# Editing an antibody Fv against a PaaI family thioesterase

The target, a PaaI family thioesterase from an Alphaproteobacteria bacterium: MSDAKNTNVPADFPAAFEISDPIDPLETLTGPFYMRTGGPIGEIYLLAEAKHCNTGGSIHGGLLMTMADMALCAACRDGLEGERAITVSLNSEFLSAGFEGDFIVAKAELTRRGRSMAFARCLITAGEKSILSASAVTKRVPRT

The starting antibody Fv: VH: EVQLVESGGGLVQPGGSLRLSCAASGFTLSLYPIHWVRQAPGKGLEWVAAINDALRLIYYADSVKGRFTISADTSKNTAYLQMNSLRAEDTAVYYCSRQGKNGGLIVWGQGTLVTVSS VL: DIQMTQSPSSLSASVGDRVTITCRASQDISNYLAWYQQKPGKAPKLLIYSASTLHSGVPSRFSGSRSGTDFTLTISSLQPEDFATYYCQQGYKWPVTFGQGTKVEIK

A model of the two together, with the target as the first chain:
Amino acid sequence: MSDAKNTNVPADFPAAFEISDPIDPLETLTGPFYMRTGGPIGEIYLLAEAKHCNTGGSIHGGLLMTMADMALCAACRDGLEGERAITVSLNSEFLSAGFEGDFIVAKAELTRRGRSMAFARCLITAGEKSILSASAVTKRVPRT
Amino acid sequence: EVQLVESGGGLVQPGGSLRLSCAASGFTLSLYPIHWVRQAPGKGLEWVAAINDALRLIYYADSVKGRFTISADTSKNTAYLQMNSLRAEDTAVYYCSRQGKNGGLIVWGQGTLVTVSS
Amino acid sequence: DIQMTQSPSSLSASVGDRVTITCRASQDISNYLAWYQQKPGKAPKLLIYSASTLHSGVPSRFSGSRSGTDFTLTISSLQPEDFATYYCQQGYKWPVTFGQGTKVEIK
């Protein structure tokens, strides 16, 4: 049985955790990713497990970029029913290592929304430690 | 196809123990918030406990804390409520439910009756 | 804990009546408010989530609304199958909490 005291998940973390129904098989494979009820669009949460790590025990950079892409795209399409956001570019800097057991948080914010493109920035943290920063350009596309 | 089925209810004497099961089908139980909610005869709904096994989060109502233990077994896709030191006021139908992304309890089982009396 | 104050505790109505049930949260819960219908001997059935969104298969005579921390369930024209007990529930924070219920009875 799990005990919240044995993880970095805050004890008072809001209870309405939402795993999105799989929209993308990759998210299902690499998750589980969570959102907080009442939280900002573009906030994504993950409790890091062994499957998220490389053989050296640190969180795989590809996993972090997957998480950043999800958060950035969510921020870019916020308030836009009927649209998808397609990643055109994603640039990241790996700031420090994360490890198994870390509760990591991706927070993305829209920086600009144009007619055909949107721009966002994202920071991924473990507690107060910053582990990845990213920016993205997305294309605005009708949802089909 | 998404279902929850409770089992394990019955008659038990005060001070006794009972383990309830909540079997899930159509989804991976350990990834979602799972709740136990009870309803005493003729009374309203009372929240009992919750687990998000993937996030290792567990919460209990004050009325059951220290006596009840919620858990999940991923290999059986089943949540459990171990009830110890049972009291007459624990008499109720016990439901398990899955919380959805909107905070609502979307999936409910049919319930299992627990009666605590001498 | 977030308290949900539901009123009335019971009401009597005739088929065809407009019925309104209210629920007040003790703090802001955004739109994370659900409404349930429960008939004797049955599990609760979700009617409305996100304060105003009808769950799949729920008749359009049911509607929900929000004004700040005040939430309303309305049945526009009561039908014989609508005589039941109704509960509100906040899903914003754990522990999730329920109103005490409103029993809707035939007049």

Let's look first at the site. It combined the target's N-terminal loops, including V9, F17 and I19, with strand residues such as Y34 and L47. In the starting design, VH L31 and VH Y32 lay against target I19, while CDR-H2 covered target V9, F17, Y34 and L47. VH K101 and VL Y32 met the target's loop around T37, and VL W94 held target A15.

Every structure and binding outcome here was computed, and none was measured. Numbering runs sequentially along each chain, and antibody residues always carry VH or VL. Each design was made from, and compared with, the best so far, which we'll call the working design.

## VH N52→V

We begin in CDR-H2 with VH N52→V, which ranked far better than the start. The asparagine had only grazed target F17 and Y34, whereas valine settled against F17. Nearby, VH L57 picked up target F13, and VH Y59 traded its hydrogen bond to the target's A11 backbone for contact with S2. VL Y32 also reached target A16.

A polar amide is costly to bury without a partner, so a small hydrocarbon probably suited this aromatic surface better. This became the working design.

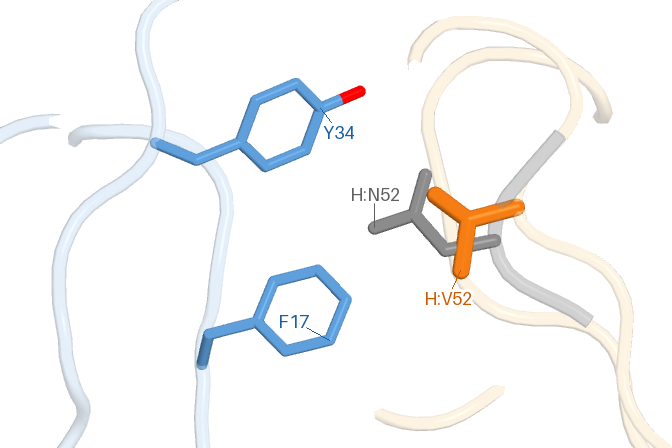
VH N52→V beside target F17 and Y34, with the old side chain gray, the new one orange and target residues blue. Only one of the repeated predictions is pictured each time, with dashes for its possible hydrogen bonds; the discussion ignores those that don't recur across predictions.

## VH L55→G

VH L55→G ranked far worse, and the complex could no longer be modelled with confidence. Leucine had nestled among target F17, Y34 and F103. Glycine has no side chain to fill that space and also loosens the backbone, either of which could have undermined the fit. Leucine stayed.

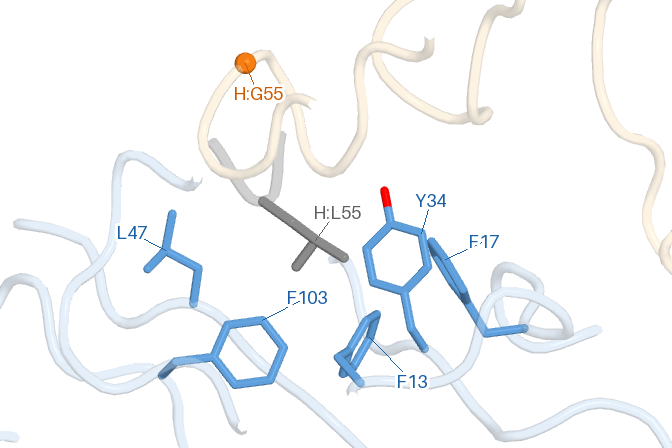
VH L55→G, laid onto the earlier design's pose, with target F13, F17, Y34, L47 and F103.

## VH P33→Y

Over in CDR-H1, VH P33→Y was computed to be strongly unfavorable. Tyrosine touched target F17, just as proline had, but look at the neighbors: VH V52 lost target F17, VH L55 lost F103, and VH L57 lost F13. The larger ring seems to have crowded CDR-H2 away from these phenylalanines, so the edit was dropped.

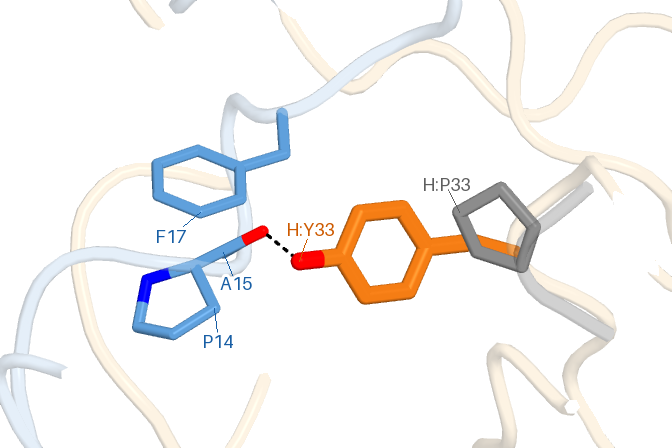
VH P33→Y near target P14, A15 and F17.

## VH P33→K

At the same position, VH P33→K also ranked far worse, this time with no reliable placement on the target. A long, charged side chain had replaced proline's compact contact with target F17. Together, the two substitutions suggested that this spot needed something small and nonpolar, or the backbone restraint that proline supplies. Proline was retained.

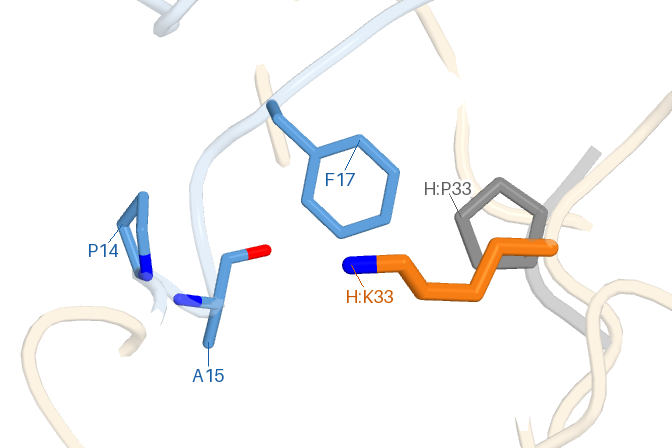
VH P33→K, superposed on the earlier design's pose, near target P14, A15 and F17.

## VH A54→Q, VH N102→R and VL G91→A

The next design combined VH A54→Q, VH N102→R and VL G91→A, and it ranked better. VH A54 had merely brushed target P32, Y34, L47 and E49. Glutamine lay against P32 and Y34 and hydrogen-bonded to E49. VH R102 kept the asparagine's contact with target T37, and VL A91 kept the glycine's backbone hydrogen bond to target A16. Meanwhile, VH L57 gained target F103.

Glutamine made the most visible change, and its reach and polar tip suit a ring with an acid nearby. But the edits arrived together, so we can't credit any one of them. All three entered the working design.

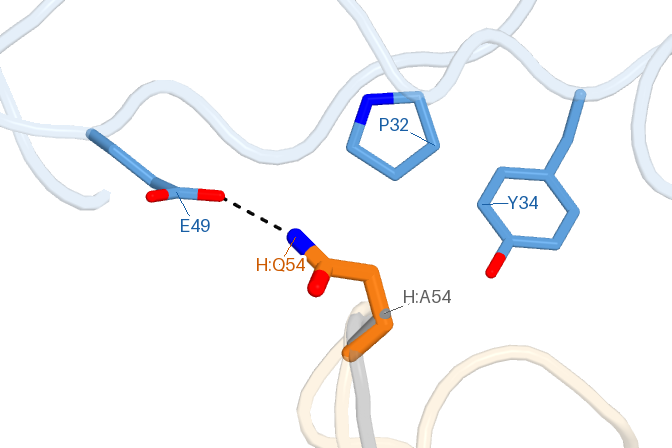
VH A54→Q with target P32, Y34 and E49.

## VH Y59→V

VH Y59→V ranked worse. The tyrosine had only skimmed target V9 and F13, and valine made no lasting contact at all. Although VH L57 gained target F17, it lost F103. VH R56 lost target K5, and VL Y92 lost its backbone hydrogen bond to target A15. Perhaps the tyrosine had helped position its neighbors, despite touching so little itself. It was kept.

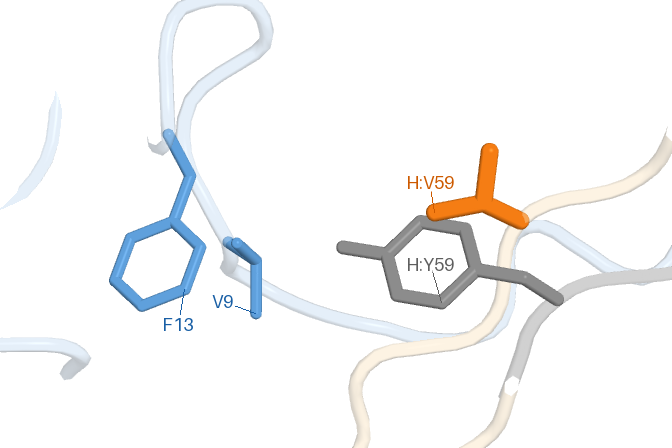
VH Y59→V near target V9 and F13.

## VH D53→E, VH L55→T and VH Y59→R

Together, VH D53→E, VH L55→T and VH Y59→R were computed to be strongly unfavorable, and the predicted arrangement became uncertain. VH D53 had made no persistent target contact. Threonine put a shorter, polar group where leucine had met target F17, Y34 and F103, and arginine brought charge near target V9 and F13. Either mismatch was plausible, but this design couldn't separate the effects, and none of its edits went forward.

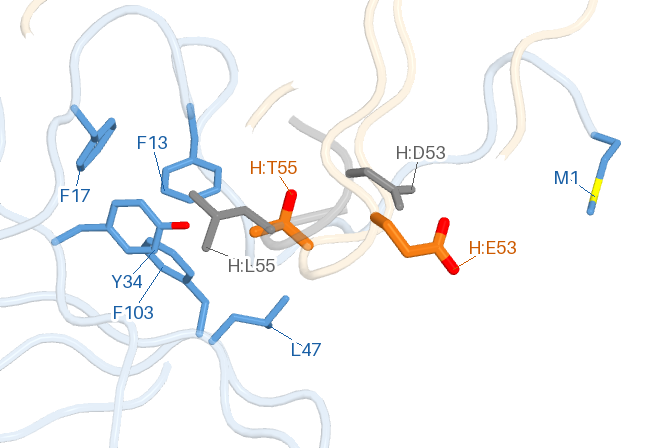
VH L55→T and VH D53→E with target M1, F13, F17, Y34, L47 and F103.

## VH L55→W

With VH L55→W, the design ranked far worse. Tryptophan kept leucine's partners, target F17, Y34 and F103, and added V9, F13, Y45, L47 and a backbone hydrogen bond to T7. Yet VH R56 lost target K5 and L47, and VH L57 lost F13. The big ring apparently took over surface that its neighbors had used, so its wider reach brought no predicted benefit. The working design was unchanged.

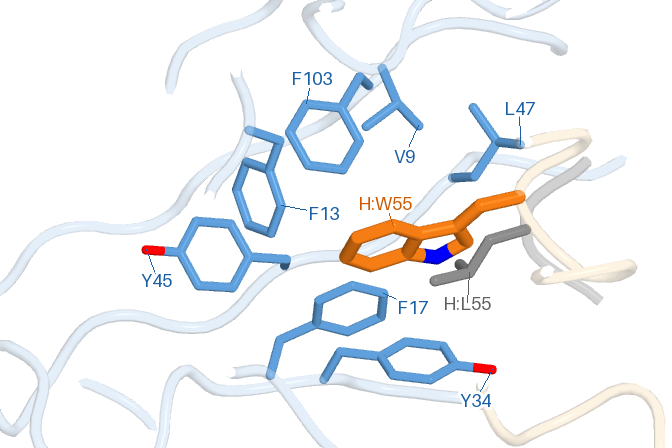
VH L55→W among target V9, F13, F17, Y34, Y45, L47 and F103.

## VH R56→Y

One position along, VH R56→Y ranked worse. Arginine had rested against target K5 and L47. Tyrosine retained L47 and formed a backbone hydrogen bond with K5, while VH I58 formed another with target D3. These contacts don't explain the decline. Arginine remained.

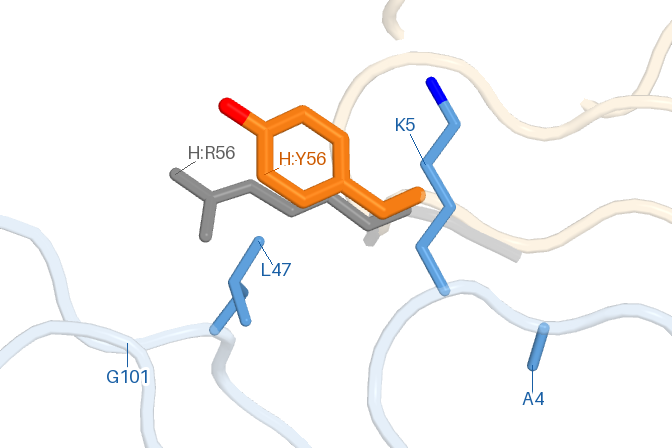
VH R56→Y with target A4, K5, L47 and G101.

## VH L55→F

The edit VH L55→F was computed to be strongly unfavorable. Phenylalanine held target F17, Y34 and F103, and added F13, L47 and a backbone hydrogen bond to N6. As with tryptophan, VH R56 lost target K5 and L47, and here VH L57 lost F103.

So smaller and larger residues had both ranked far below leucine, which stayed. The likely lesson is that shape mattered as well as hydrophobicity: leucine filled the space without displacing its neighbors.

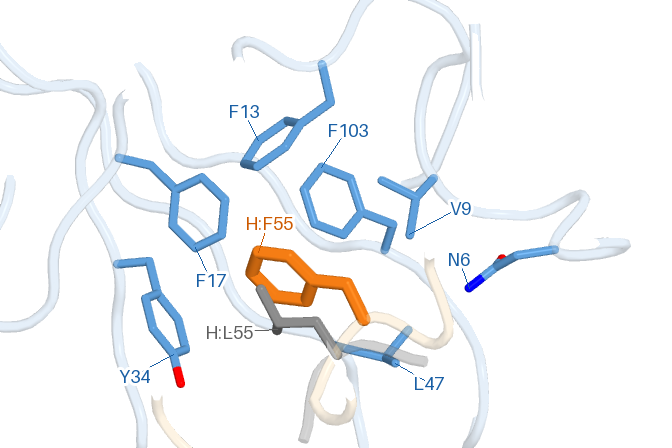
VH L55→F among target N6, V9, F13, F17, Y34, L47 and F103.

## VH V52→T

VH V52→T ranked far worse and yielded no trustworthy model of the complex. Notice how small that edit was. Threonine has nearly valine's shape, with a hydroxyl replacing a methyl, and valine had sat against target F17. Since asparagine had also ranked far below valine, polarity was the likely problem here. Valine was kept.

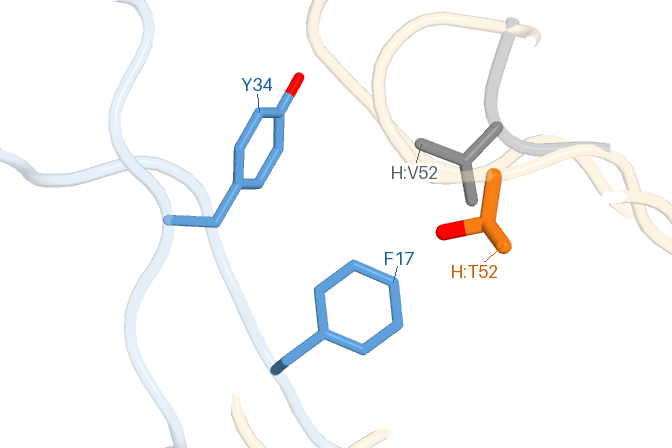
VH V52→T, placed on the earlier design's pose, beside target F17 and Y34.

## VL Y92→D

Turning to CDR-L3, VL Y92→D was computed to be favorable. Aspartate preserved the tyrosine's backbone hydrogen bond with target A15 and added a salt bridge to target R36. VL Y32 came into contact with that arginine too. A negative charge beside a positive one offered a reasonable explanation, though removing the bulky ring may also have helped. The edit joined the working design.

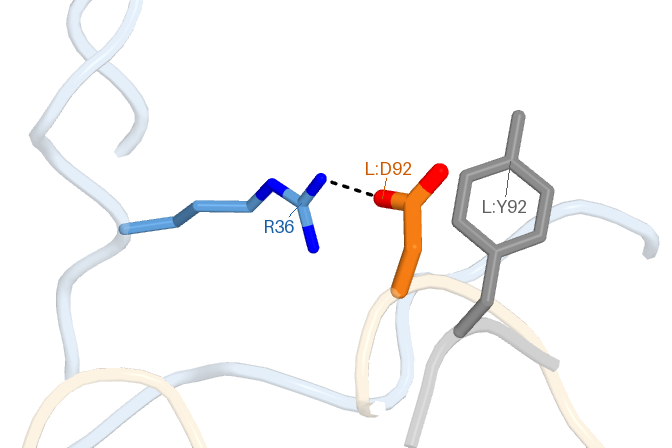
VL Y92→D and target R36.

## VH L57→I

VH L57→I ranked about the same. Leucine had touched target V9, F13 and F103, and isoleucine let go of V9 while holding both rings. Apparently either branched hydrocarbon could cover this patch. With no clear gain, the working design kept leucine.

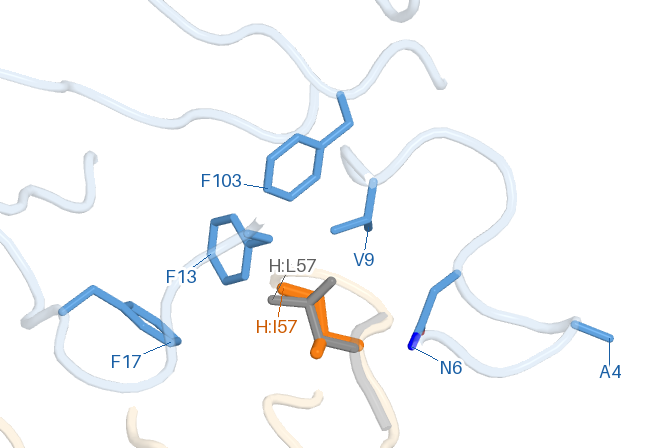
VH L57→I with target A4, N6, V9, F13, F17 and F103.

## VL Y32→G

In CDR-L1, VL Y32→G left the ranking essentially unchanged. Tyrosine had leaned on target A16 and R36 and hydrogen-bonded to the T37 backbone. Glycine held none of these, and the salt bridge from VL D92 to target R36 disappeared as well.

The contacts don't account for such tolerance, and it should make us cautious about crediting that salt bridge for the earlier gain. Tyrosine stayed.

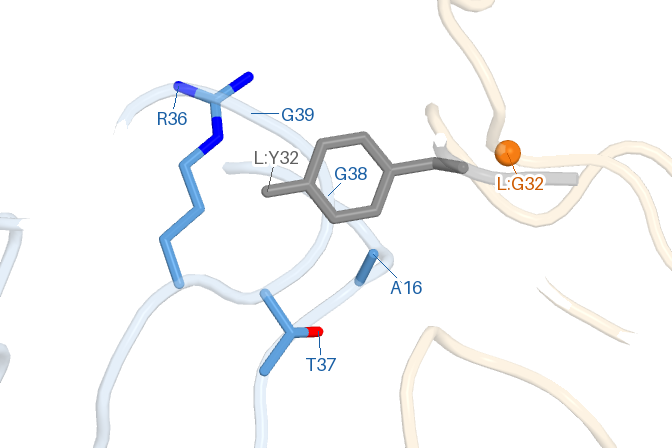
VL Y32→G with target A16, R36, T37, G38 and G39.

## What this target wants from a binder

The best design overall carried VH N52→V, VH A54→Q, VH N102→R, VL G91→A and VL Y92→D. It ranked far better than the start, and its interface was predicted with confidence.

Here is its sequence: VH: EVQLVESGGGLVQPGGSLRLSCAASGFTLSLYPIHWVRQAPGKGLEWVAAIVDQLRLIYYADSVKGRFTISADTSKNTAYLQMNSLRAEDTAVYYCSRQGKRGGLIVWGQGTLVTVSS VL: DIQMTQSPSSLSASVGDRVTITCRASQDISNYLAWYQQKPGKAPKLLIYSASTLHSGVPSRFSGSRSGTDFTLTISSLQPEDFATYYCQQADKWPVTFGQGTKVEIK

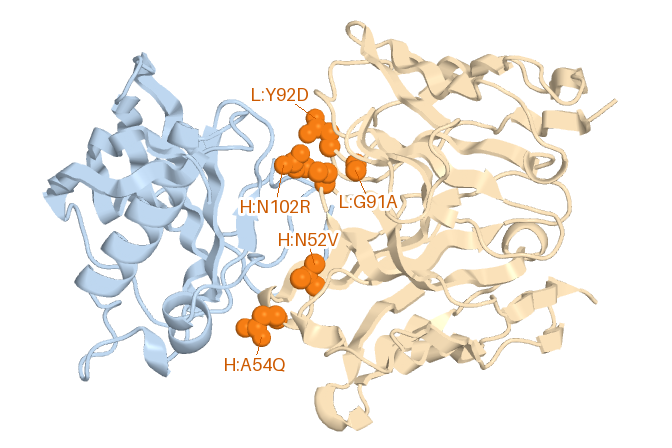
The whole final complex, with the target pale blue, the binder pale orange and side chains that differ from the start as orange spheres.

So what did the predictions favor? Above all, they favored closely fitted, nonpolar side chains against target F13, F17, Y34 and F103. That meant proline at VH 33, valine at VH 52, leucine at VH 55, and leucine or isoleucine at VH 57. Beside these, arginine at VH 56 was preferred to tyrosine, and tyrosine at VH 59 to valine.

Around that core, the favored design used polar partners: VH Q54 for target E49, VH R102 for target T37, and VL D92 near target R36. The first two were only tested together with VL A91. Backbone hydrogen bonds from CDR-L3 held target A15 and A16, while the side chain of VL Y32 appeared dispensable.

The predictions argued against polar groups at VH 52, against bulk or charge at VH 33, and against either emptying or overfilling the space at VH 55. On this target, a residue that touched more surface at its neighbors' expense ranked well below one that simply fitted.